# Reading the interface of a minibinder for an ABC transporter subunit

The starting design is a 63-residue minibinder that lays its strands alongside those of its target, the ATP-binding protein of an ABC transporter from Micrococcales, and rests a helix against them.

Target, possibly one domain of the protein: MLLPELTALENVALALMLNGSNRELAEGYAARWLTALGLGGMEQRRIGELSGGQAQRVAIARAQVTGANVIFADEPTGALDSNTSAEVMDALLDSTVGMGKTLVVVTDPSVAARCGRLIELRDGRVVRDGRVVRDTAQEQFPASASAPSSTAISTSWSVQ

Starting design: SEYYHFQPKNPNINILVNIDSVGKSTRRLFVFAKDEISPETDKLIREGVKLYVKIIEELKKLL

Predicted structure:
């Protein structure tokens, strides 16, 4: 939850300060992450001065600043219009996958065409965990064969 | 919408939960990675799924 009394910079830096970093160091990392998410120059704005999409990017930056290699984002664009949603998703992918990290998005199907693995939960249980591959084309994965022993093969994808 | 940032014991996993979605019974988790997912990263993903489910269950009790 973002703190409306704090600036974008302060909201992001707080995550590191709660882990023991001094303020100056935390704000340095926070500014870097805000810039990576397209919010350079907005560090001193309060959350109430930001659009919904900008506030979402601040929340993403705060999660990213601790340096995790696997990020779970639950409905990261669910409250945003379609244009803003695309912008936030691009920033999220650029700041995670673009930096060699793994992103797990919990969402409805607009992002399905861009992933390599789908995990489906029903009533808190994994009912599917499968590699998303082209299921009909000669362009199957270059691994010498889809080894049938690993994650289930299910559907094609457009981005990995 | 409000996001709950869960800081797991494992520092390599971050979880952001949208509290508006807590009531859903079916969830689709789409995994994005630049390269093939290593066994180490696969372990983190599986651990993260368990933690995510636990967070959702705890939030259901509060909401």
């Amino acid at each position: 939850m973002l703190l409306p009394e704090l600036t974008a910079l302060e909201n992001v830096a707080l995550a590191l300060m709660l882990n023991g970093s001094n303020r100056e160091l935390a704000e340095g990392y926070a500014a870097r992450w805000l810039t990576a998410l397209g919010l350079g120059g907005m560090e001193q704005r309060r959350i109430g001065e930001l659009s919904g999409g900008q506030a979402q990017r601040v929340a993403i930056a705060r999660a990213q600043v601790t340096g995790a290699n696997v990020i779970f984002a639950d409905e990261p664009t669910g409250a945003l219009d379609s244009n803003t949603s695309a912008e936030v998703m691009d920033a999220l992918l650029d700041s995670t996958v673009g930096m060699g990290k793994t992103l797990v998005v919990v969402t409805d199907p607009s992002v399905a065409a861009r992933c390599g693995r789908l995990i489906e939960l029903r009533d808190g249980r994994v009912v599917r965990d499968g590699r998303v591959v082209r299921d009909t084309a000669q362009e199957q994965f270059p691994a010498s064969a889809s080894a049938p022993s690993s994650t289930a093969i299910s559907t094609s994808w457009s981005v990995q | 919408s409000e996001y709950y940032h869960f800081q797991p014991k494992n520092p390599n996993i971050n979880i952001l939960v949208n509290i508006d979605s807590v009531g859903k019974s079916t969830r689709r988790l789409f995994v994005f990675a630049k390269d093939e997912i290593s066994p180490e990263t696969d372990k983190l993903i599986r651990e993260g799924v368990k933690l995510y489910v636990k967070i959702i269950e705890e939030l259901k009790k509060l909401l």

The binder's second strand pairs with target Val70 to Asp74, while its third runs between the target strands carrying Val105 and Ile119. Every structure and binding outcome here comes from prediction, and none has been measured.

Each design is compared with the reference, the best design so far. Mutated residues belong to the binder, and the partners they touch belong to the target.

## R46D

Helix residue Arg46 only grazes target Arg117. What happens when aspartate reverses its charge?

The mutation is predicted to be advantageous, and this design becomes the reference. Asp46 forms a salt bridge with Arg117. Trading repulsion for attraction probably outweighs the nearness of target Asp129.

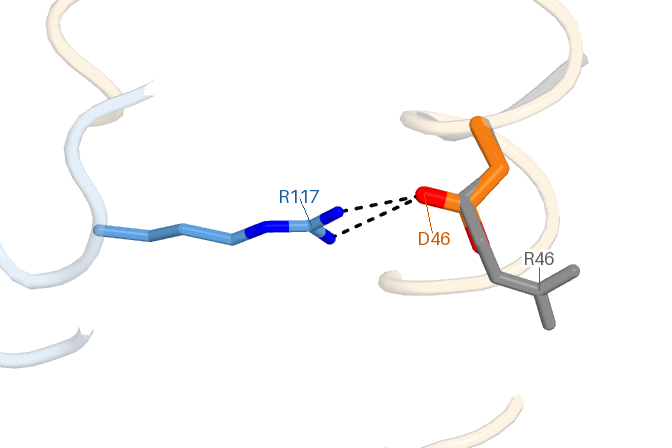
R46D beside target Arg117, with the old side chain gray, the new one orange and the target blue. Throughout, dashed lines are the polar contacts of just the one model drawn; the description keeps to bonds found in a majority of the models.

## I13W and R27N

Ile13, on the second strand, packs against Phe72; Arg27, on the third, touches Val106 and pairs with the Leu121 backbone. How do tryptophan and asparagine fare in their places?

A much weaker binder is expected. Trp13 shifts to Val70, Asn27 keeps the pairing but leaves Val106, and binder Lys24 loses its salt bridge to Glu75. The bulky indole may fit poorly, though either mutation could be responsible.

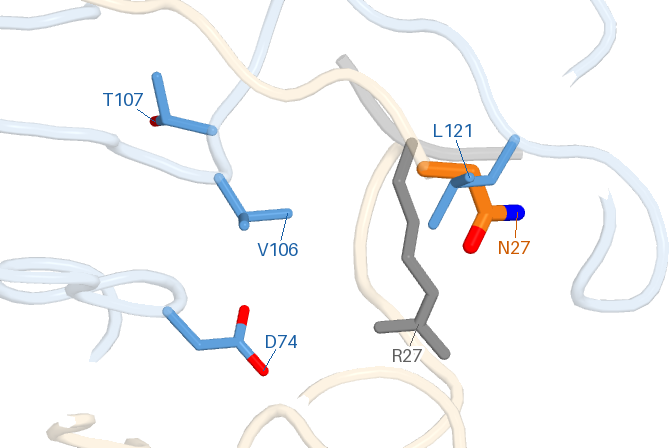
R27N with target Asp74, Val106, Thr107 and Leu121.

## K24V and F30M

Loop residue Lys24 bridges to Glu75, and third-strand Phe30 lies among Thr107, Val111, Cys115 and Leu118. What if they become valine and methionine?

The pair is predicted to be tolerated, leaving the reference in place. Val24 has no lasting contact, so the bridge seems dispensable. Met30 keeps the backbone pairing with Val105 and touches Val111 and Cys115, plausibly standing in for the hydrophobic ring.

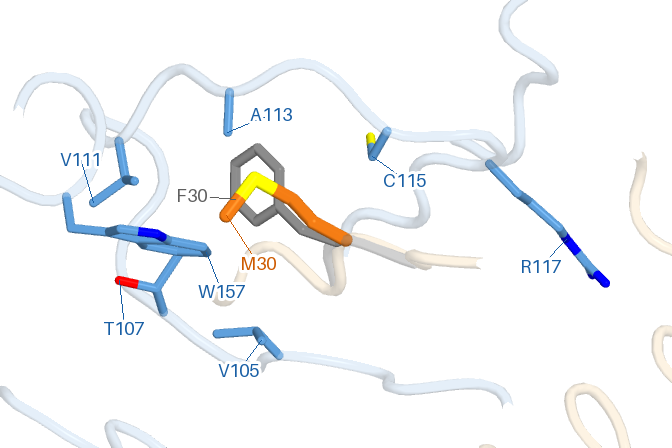
F30M with target Val105, Thr107, Val111, Ala113, Cys115 and Trp157.

## L29K

Third-strand Leu29 nestles against Phe72, Val104, Val106, Ile119 and Leu121. What does lysine do here?

It is predicted to be damaging. Lys29 merely brushes the target, and the backbone pairing with Ile119 disappears, probably because this hydrophobic patch cannot accommodate a charge.

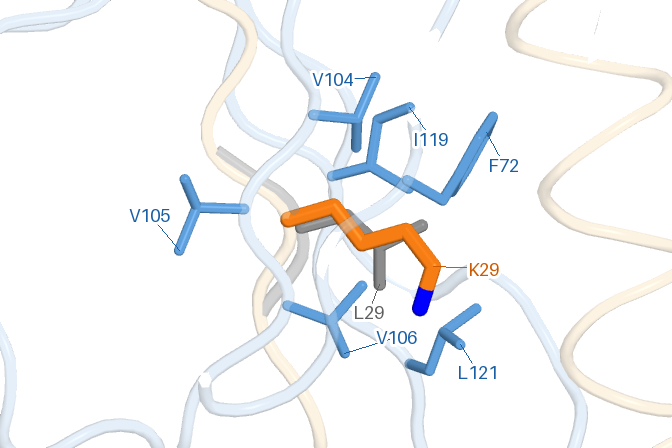
L29K with target Phe72, Val104, Val106, Ile119 and Leu121.

## S25D

Loop residue Ser25 bonds with Asp123, backbone to backbone. Does an aspartate here matter?

Predicted binding is essentially unchanged. The bond survives despite the neighbouring like charges, perhaps because a loop lets side chains turn toward water.

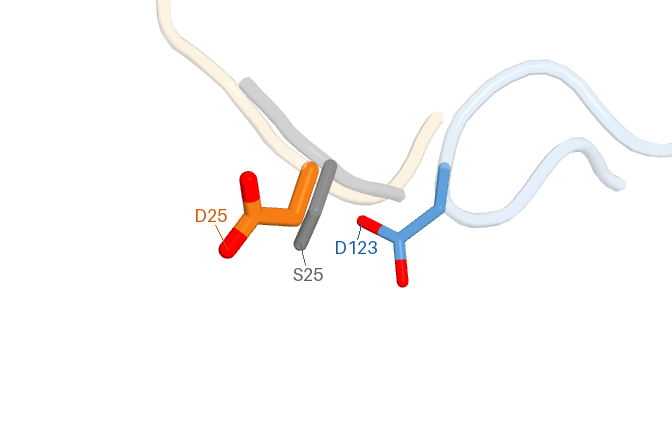
S25D beside target Asp123.

## T41H

On the helix, Thr41 rests against Thr102. What comes of the larger histidine?

The mutation is predicted to be tolerated. His41 adds a hydrogen bond to Thr102 and reaches Val70, yet these contacts bring no evident benefit, and threonine stays.

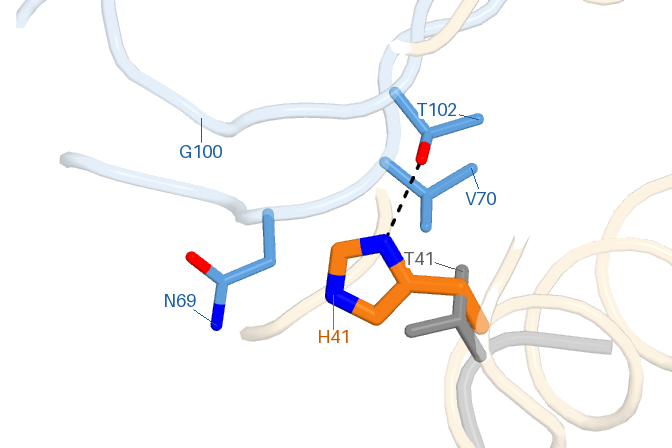
T41H with target Asn69, Val70, Gly100 and Thr102.

## F32N

Third-strand Phe32 pairs with the Leu103 backbone and touches Val105, Ala113, Arg114 and Cys115. How does a small, polar asparagine compare?

The design is expected to bind about as well as the reference. Asn32 retains the pairing, adds a hydrogen bond to the Leu103 backbone and touches Leu93 and Arg114, suggesting that the ring is optional.

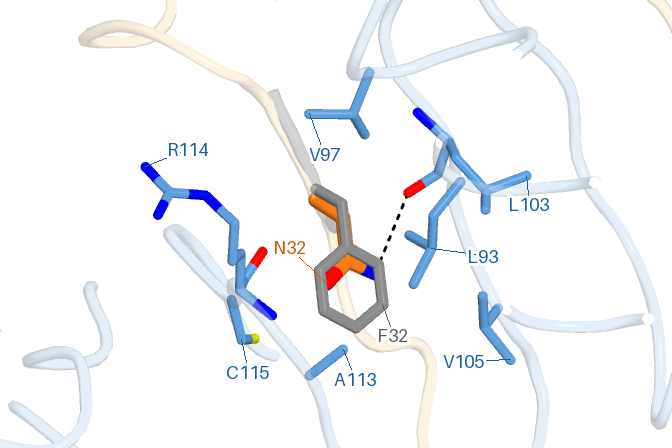
F32N with target Leu93, Leu103, Val105 and Arg114.

## R28E and L44F

Third-strand Arg28 forms a salt bridge with Glu120 while lying near target Arg128, and helix residue Leu44 touches Val70. What follows from glutamate and phenylalanine at these sites?

This design is expected to be a weaker binder. Glu28 bridges to Arg128 but now faces the like charge of Glu120, while Phe44 still touches Val70. The cost could lie in the exchanged charges or the added bulk.

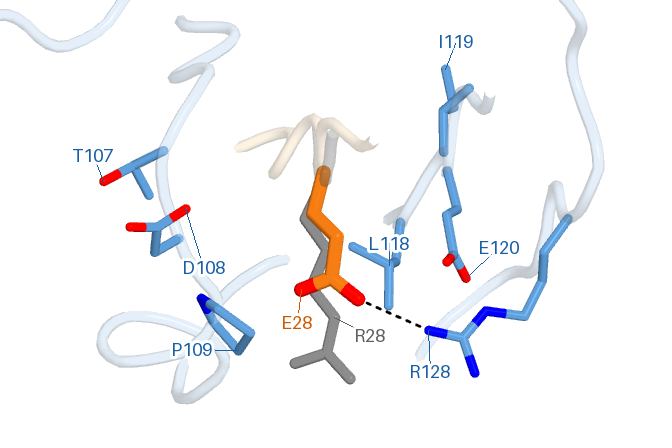
R28E with target Thr107, Pro109, Glu120 and Arg128.

## I13A and N18L

Along the second strand, Ile13 contacts Phe72, and Asn18 hydrogen-bonds with Asp74 and Glu75. What if alanine and leucine replace them?

Together they are predicted to be damaging. Ala13 no longer reaches Phe72, and Leu18 leans on Glu75 without those bonds. Lost packing and lost polar contacts may both contribute.

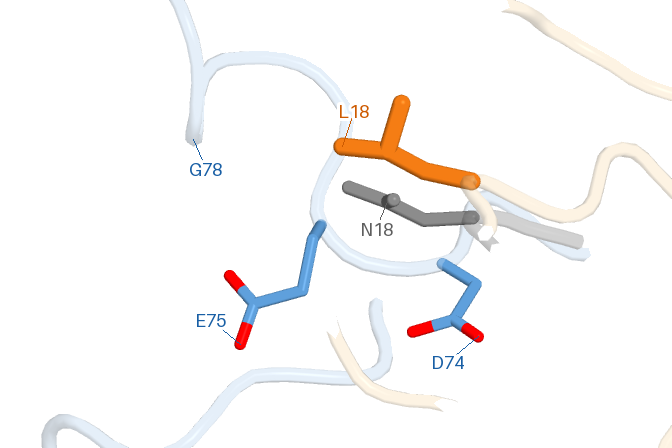
N18L with target Asp74, Glu75 and Gly78.

## P11V

Loop residue Pro11 makes glancing contact with Ala68. Does exchanging its rigid ring for valine make a difference?

The exchange is predicted to be neutral. Val11 finds no stable partner, as might be expected at the fringe of an interface.

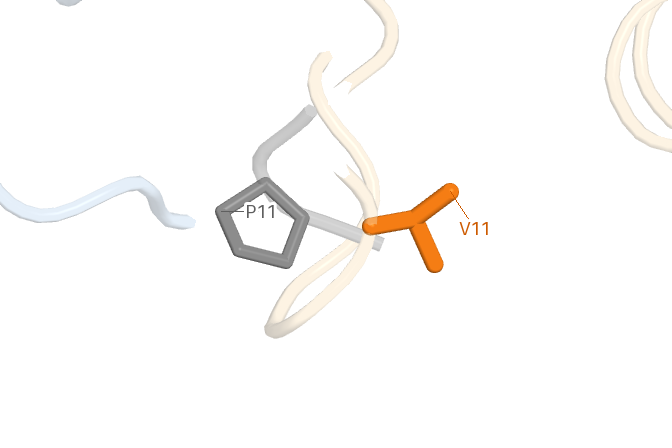
P11V, with no target residue near enough to show.

## V31L and D42L

Third-strand Val31 sits against Val104 and Arg117, while helix residue Asp42 bridges to Arg117 and Arg131. How does leucine fare at both positions?

The prediction is a weaker binder. Leu31 keeps its backbone pairing but trades Val104 for Thr102, and Leu42 loses the salt bridges. Removing an acid beside these arginines is a plausible cause, though it is not tested alone.

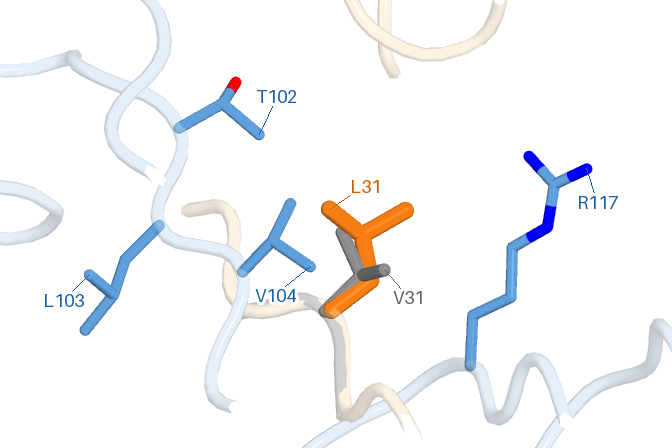
V31L with target Thr102, Leu103, Val104 and Arg117.

## N14L and L29F

Second-strand Asn14 hydrogen-bonds to Thr66 and the backbone of target Ala63, and Leu29 occupies the hydrophobic patch around Val104. What do leucine at 14 and phenylalanine at 29 bring?

They are predicted to be severely damaging. Leu14 keeps the strand pairing but loses those polar bonds, while Phe29 touches the same partners as before. Unsatisfied polar groups or crowding by the ring could explain the drop.

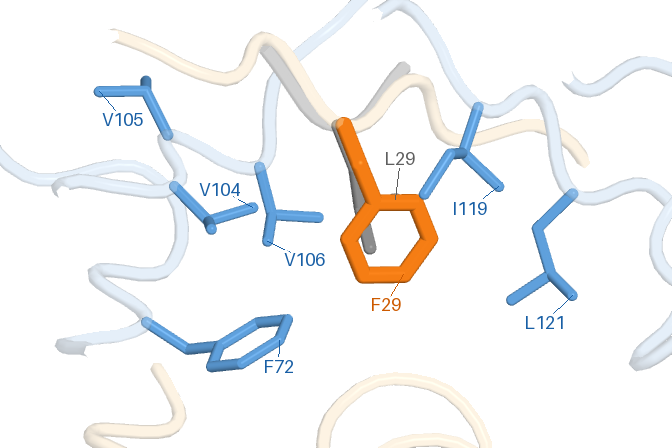
L29F with target Phe72, Val104, Val106, Ile119 and Leu121.

## F32D

Phe32 lies against Leu103, Val105 and Arg114. What happens when a charged aspartate takes its place?

Like asparagine, it is predicted to be tolerated. Asp32 holds the Leu103 pairing and forms a salt bridge with Arg114, which may offset the lost packing.

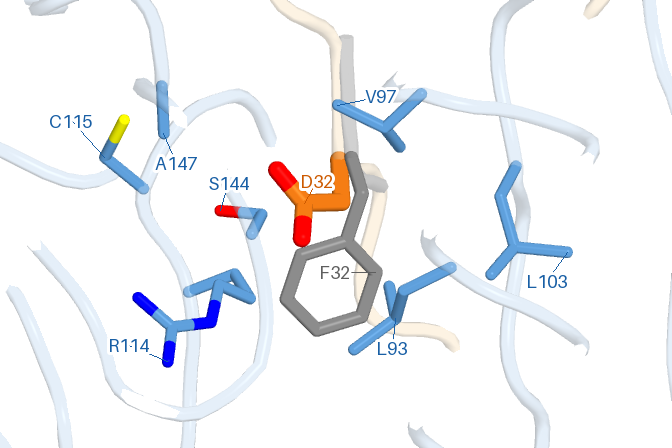
F32D with target Leu93, Val97, Leu103 and Arg114.

## Y52I

From the helix, Tyr52 hydrogen-bonds to Asp74 and packs against Val106 and Leu121. How does isoleucine compare?

A far weaker binder is expected. Ile52 gives up these contacts and touches only Phe72. It apparently lacks the reach and the hydroxyl that let tyrosine serve both hydrophobic and acidic neighbours.

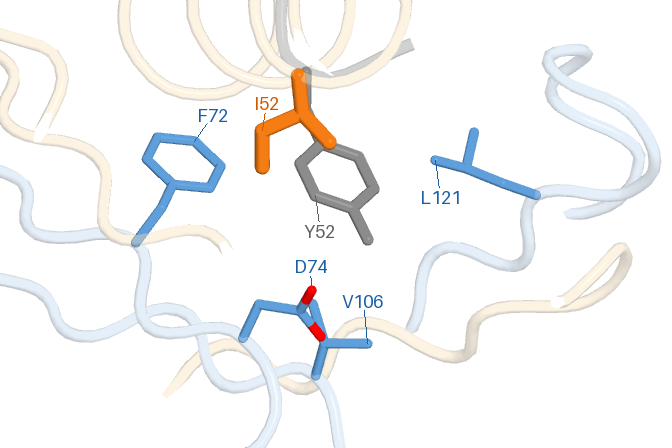
Y52I with target Phe72, Asp74, Val106 and Leu121.

## N14D and D46R

Asn14 bonds to target Ala63 and Thr66, and Asp46 bridges to Arg117. What results from aspartate at 14 with arginine back at 46?

The combination is predicted to be damaging. Asp14 retains only its strand pairing, and Arg46 faces a like charge in Arg117. The earlier R46D comparison implicates the reversal, leaving the share of Asp14 uncertain.

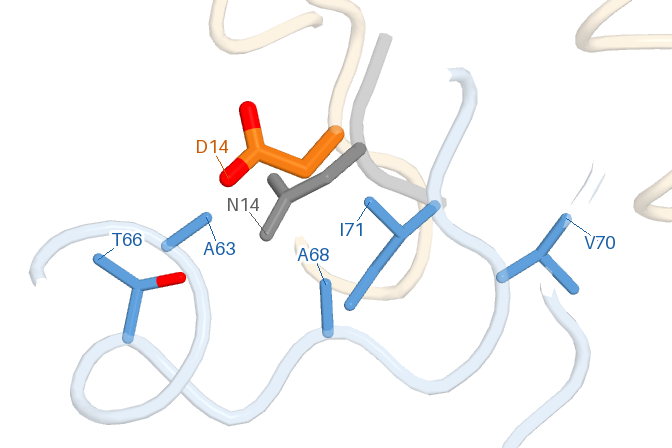
N14D with target Ala63, Thr66, Ala68 and Val70.

## F32I and L44M

Phe32 touches Leu103, Val105 and Cys115, and Leu44 meets Val70. What if isoleucine and methionine take over?

The pair is predicted to be advantageous, and both mutations join Asp46 in the new reference. Ile32 keeps the Leu103 pairing and reaches Leu93, Val97 and Val111, while Met44 stays on Val70. A better hydrophobic fit is likely, but neither mutation can take sole credit.

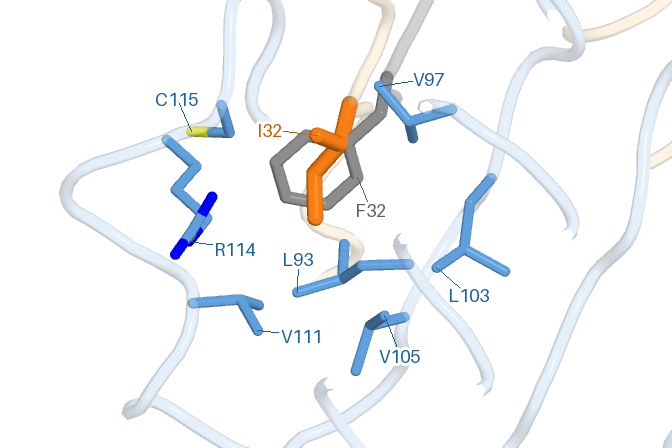
F32I with target Leu93, Val97, Leu103, Val111, Arg114 and Cys115.

## N14S and L51E

Asn14 contacts target Ala63, Thr66 and Ala68, whereas helix residue Leu51 has no lasting partner. How do serine and glutamate perform?

The design is expected to be a stronger binder and becomes the reference. Ser14 preserves the strand pairing and the Ala63 bond, Glu51 stays clear of the target, and binder Tyr4 now touches target Met1. These contacts do not clearly explain the gain or show which mutation supplies it.

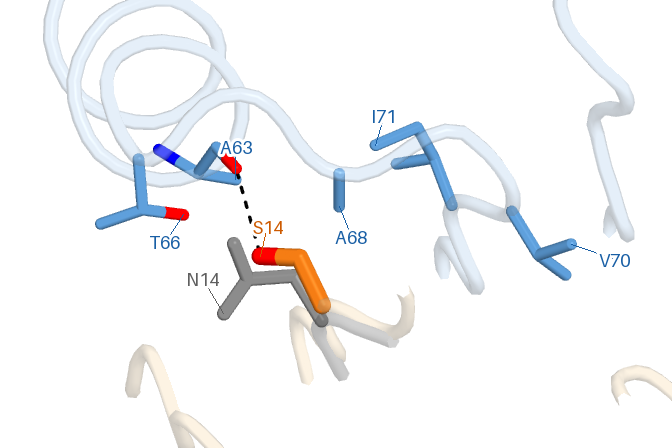
N14S with target Ala63, Thr66, Ala68 and Val70.

## What this target wants

The best design carries N14S, F32I, L44M, R46D and L51E. Its interface is modelled with confidence, and it is expected to be a far stronger binder than the start.

Final design: SEYYHFQPKNPNISILVNIDSVGKSTRRLFVIAKDEISPETDKMIDEGVKEYVKIIEELKKLL

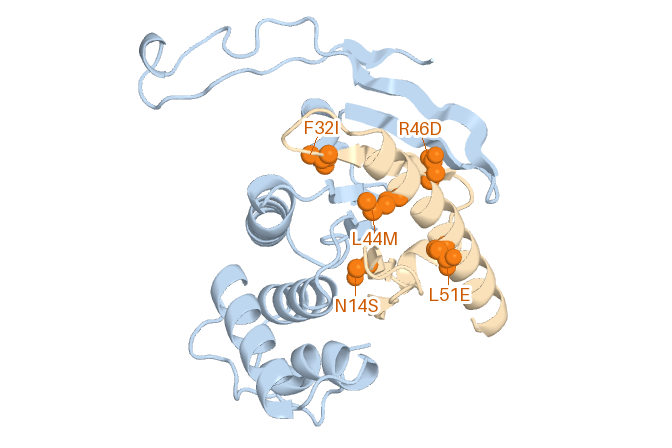
The final complex, with the target pale blue, the binder pale orange and side chains that differ from the start as orange spheres.

The predictions favor intact backbone pairing along the binder's second and third strands, with leucine at 29 on the hydrophobic patch and tyrosine at 52 reaching target Asp74. Near target Arg117 they favor an acid at 46, and probably at 42. Paired mutations suggest, less firmly, isoleucine at 13, a small hydrogen-bond donor at 14, and isoleucine at 32 alongside methionine at 44.

Binder positions 11, 24, 25, 30 and 41 accept the substitutions tried, and 32 tolerates polar residues too. The clearest things to avoid, by these predictions, are a positive charge at 29 or 46 and a short aliphatic side chain in place of Tyr52.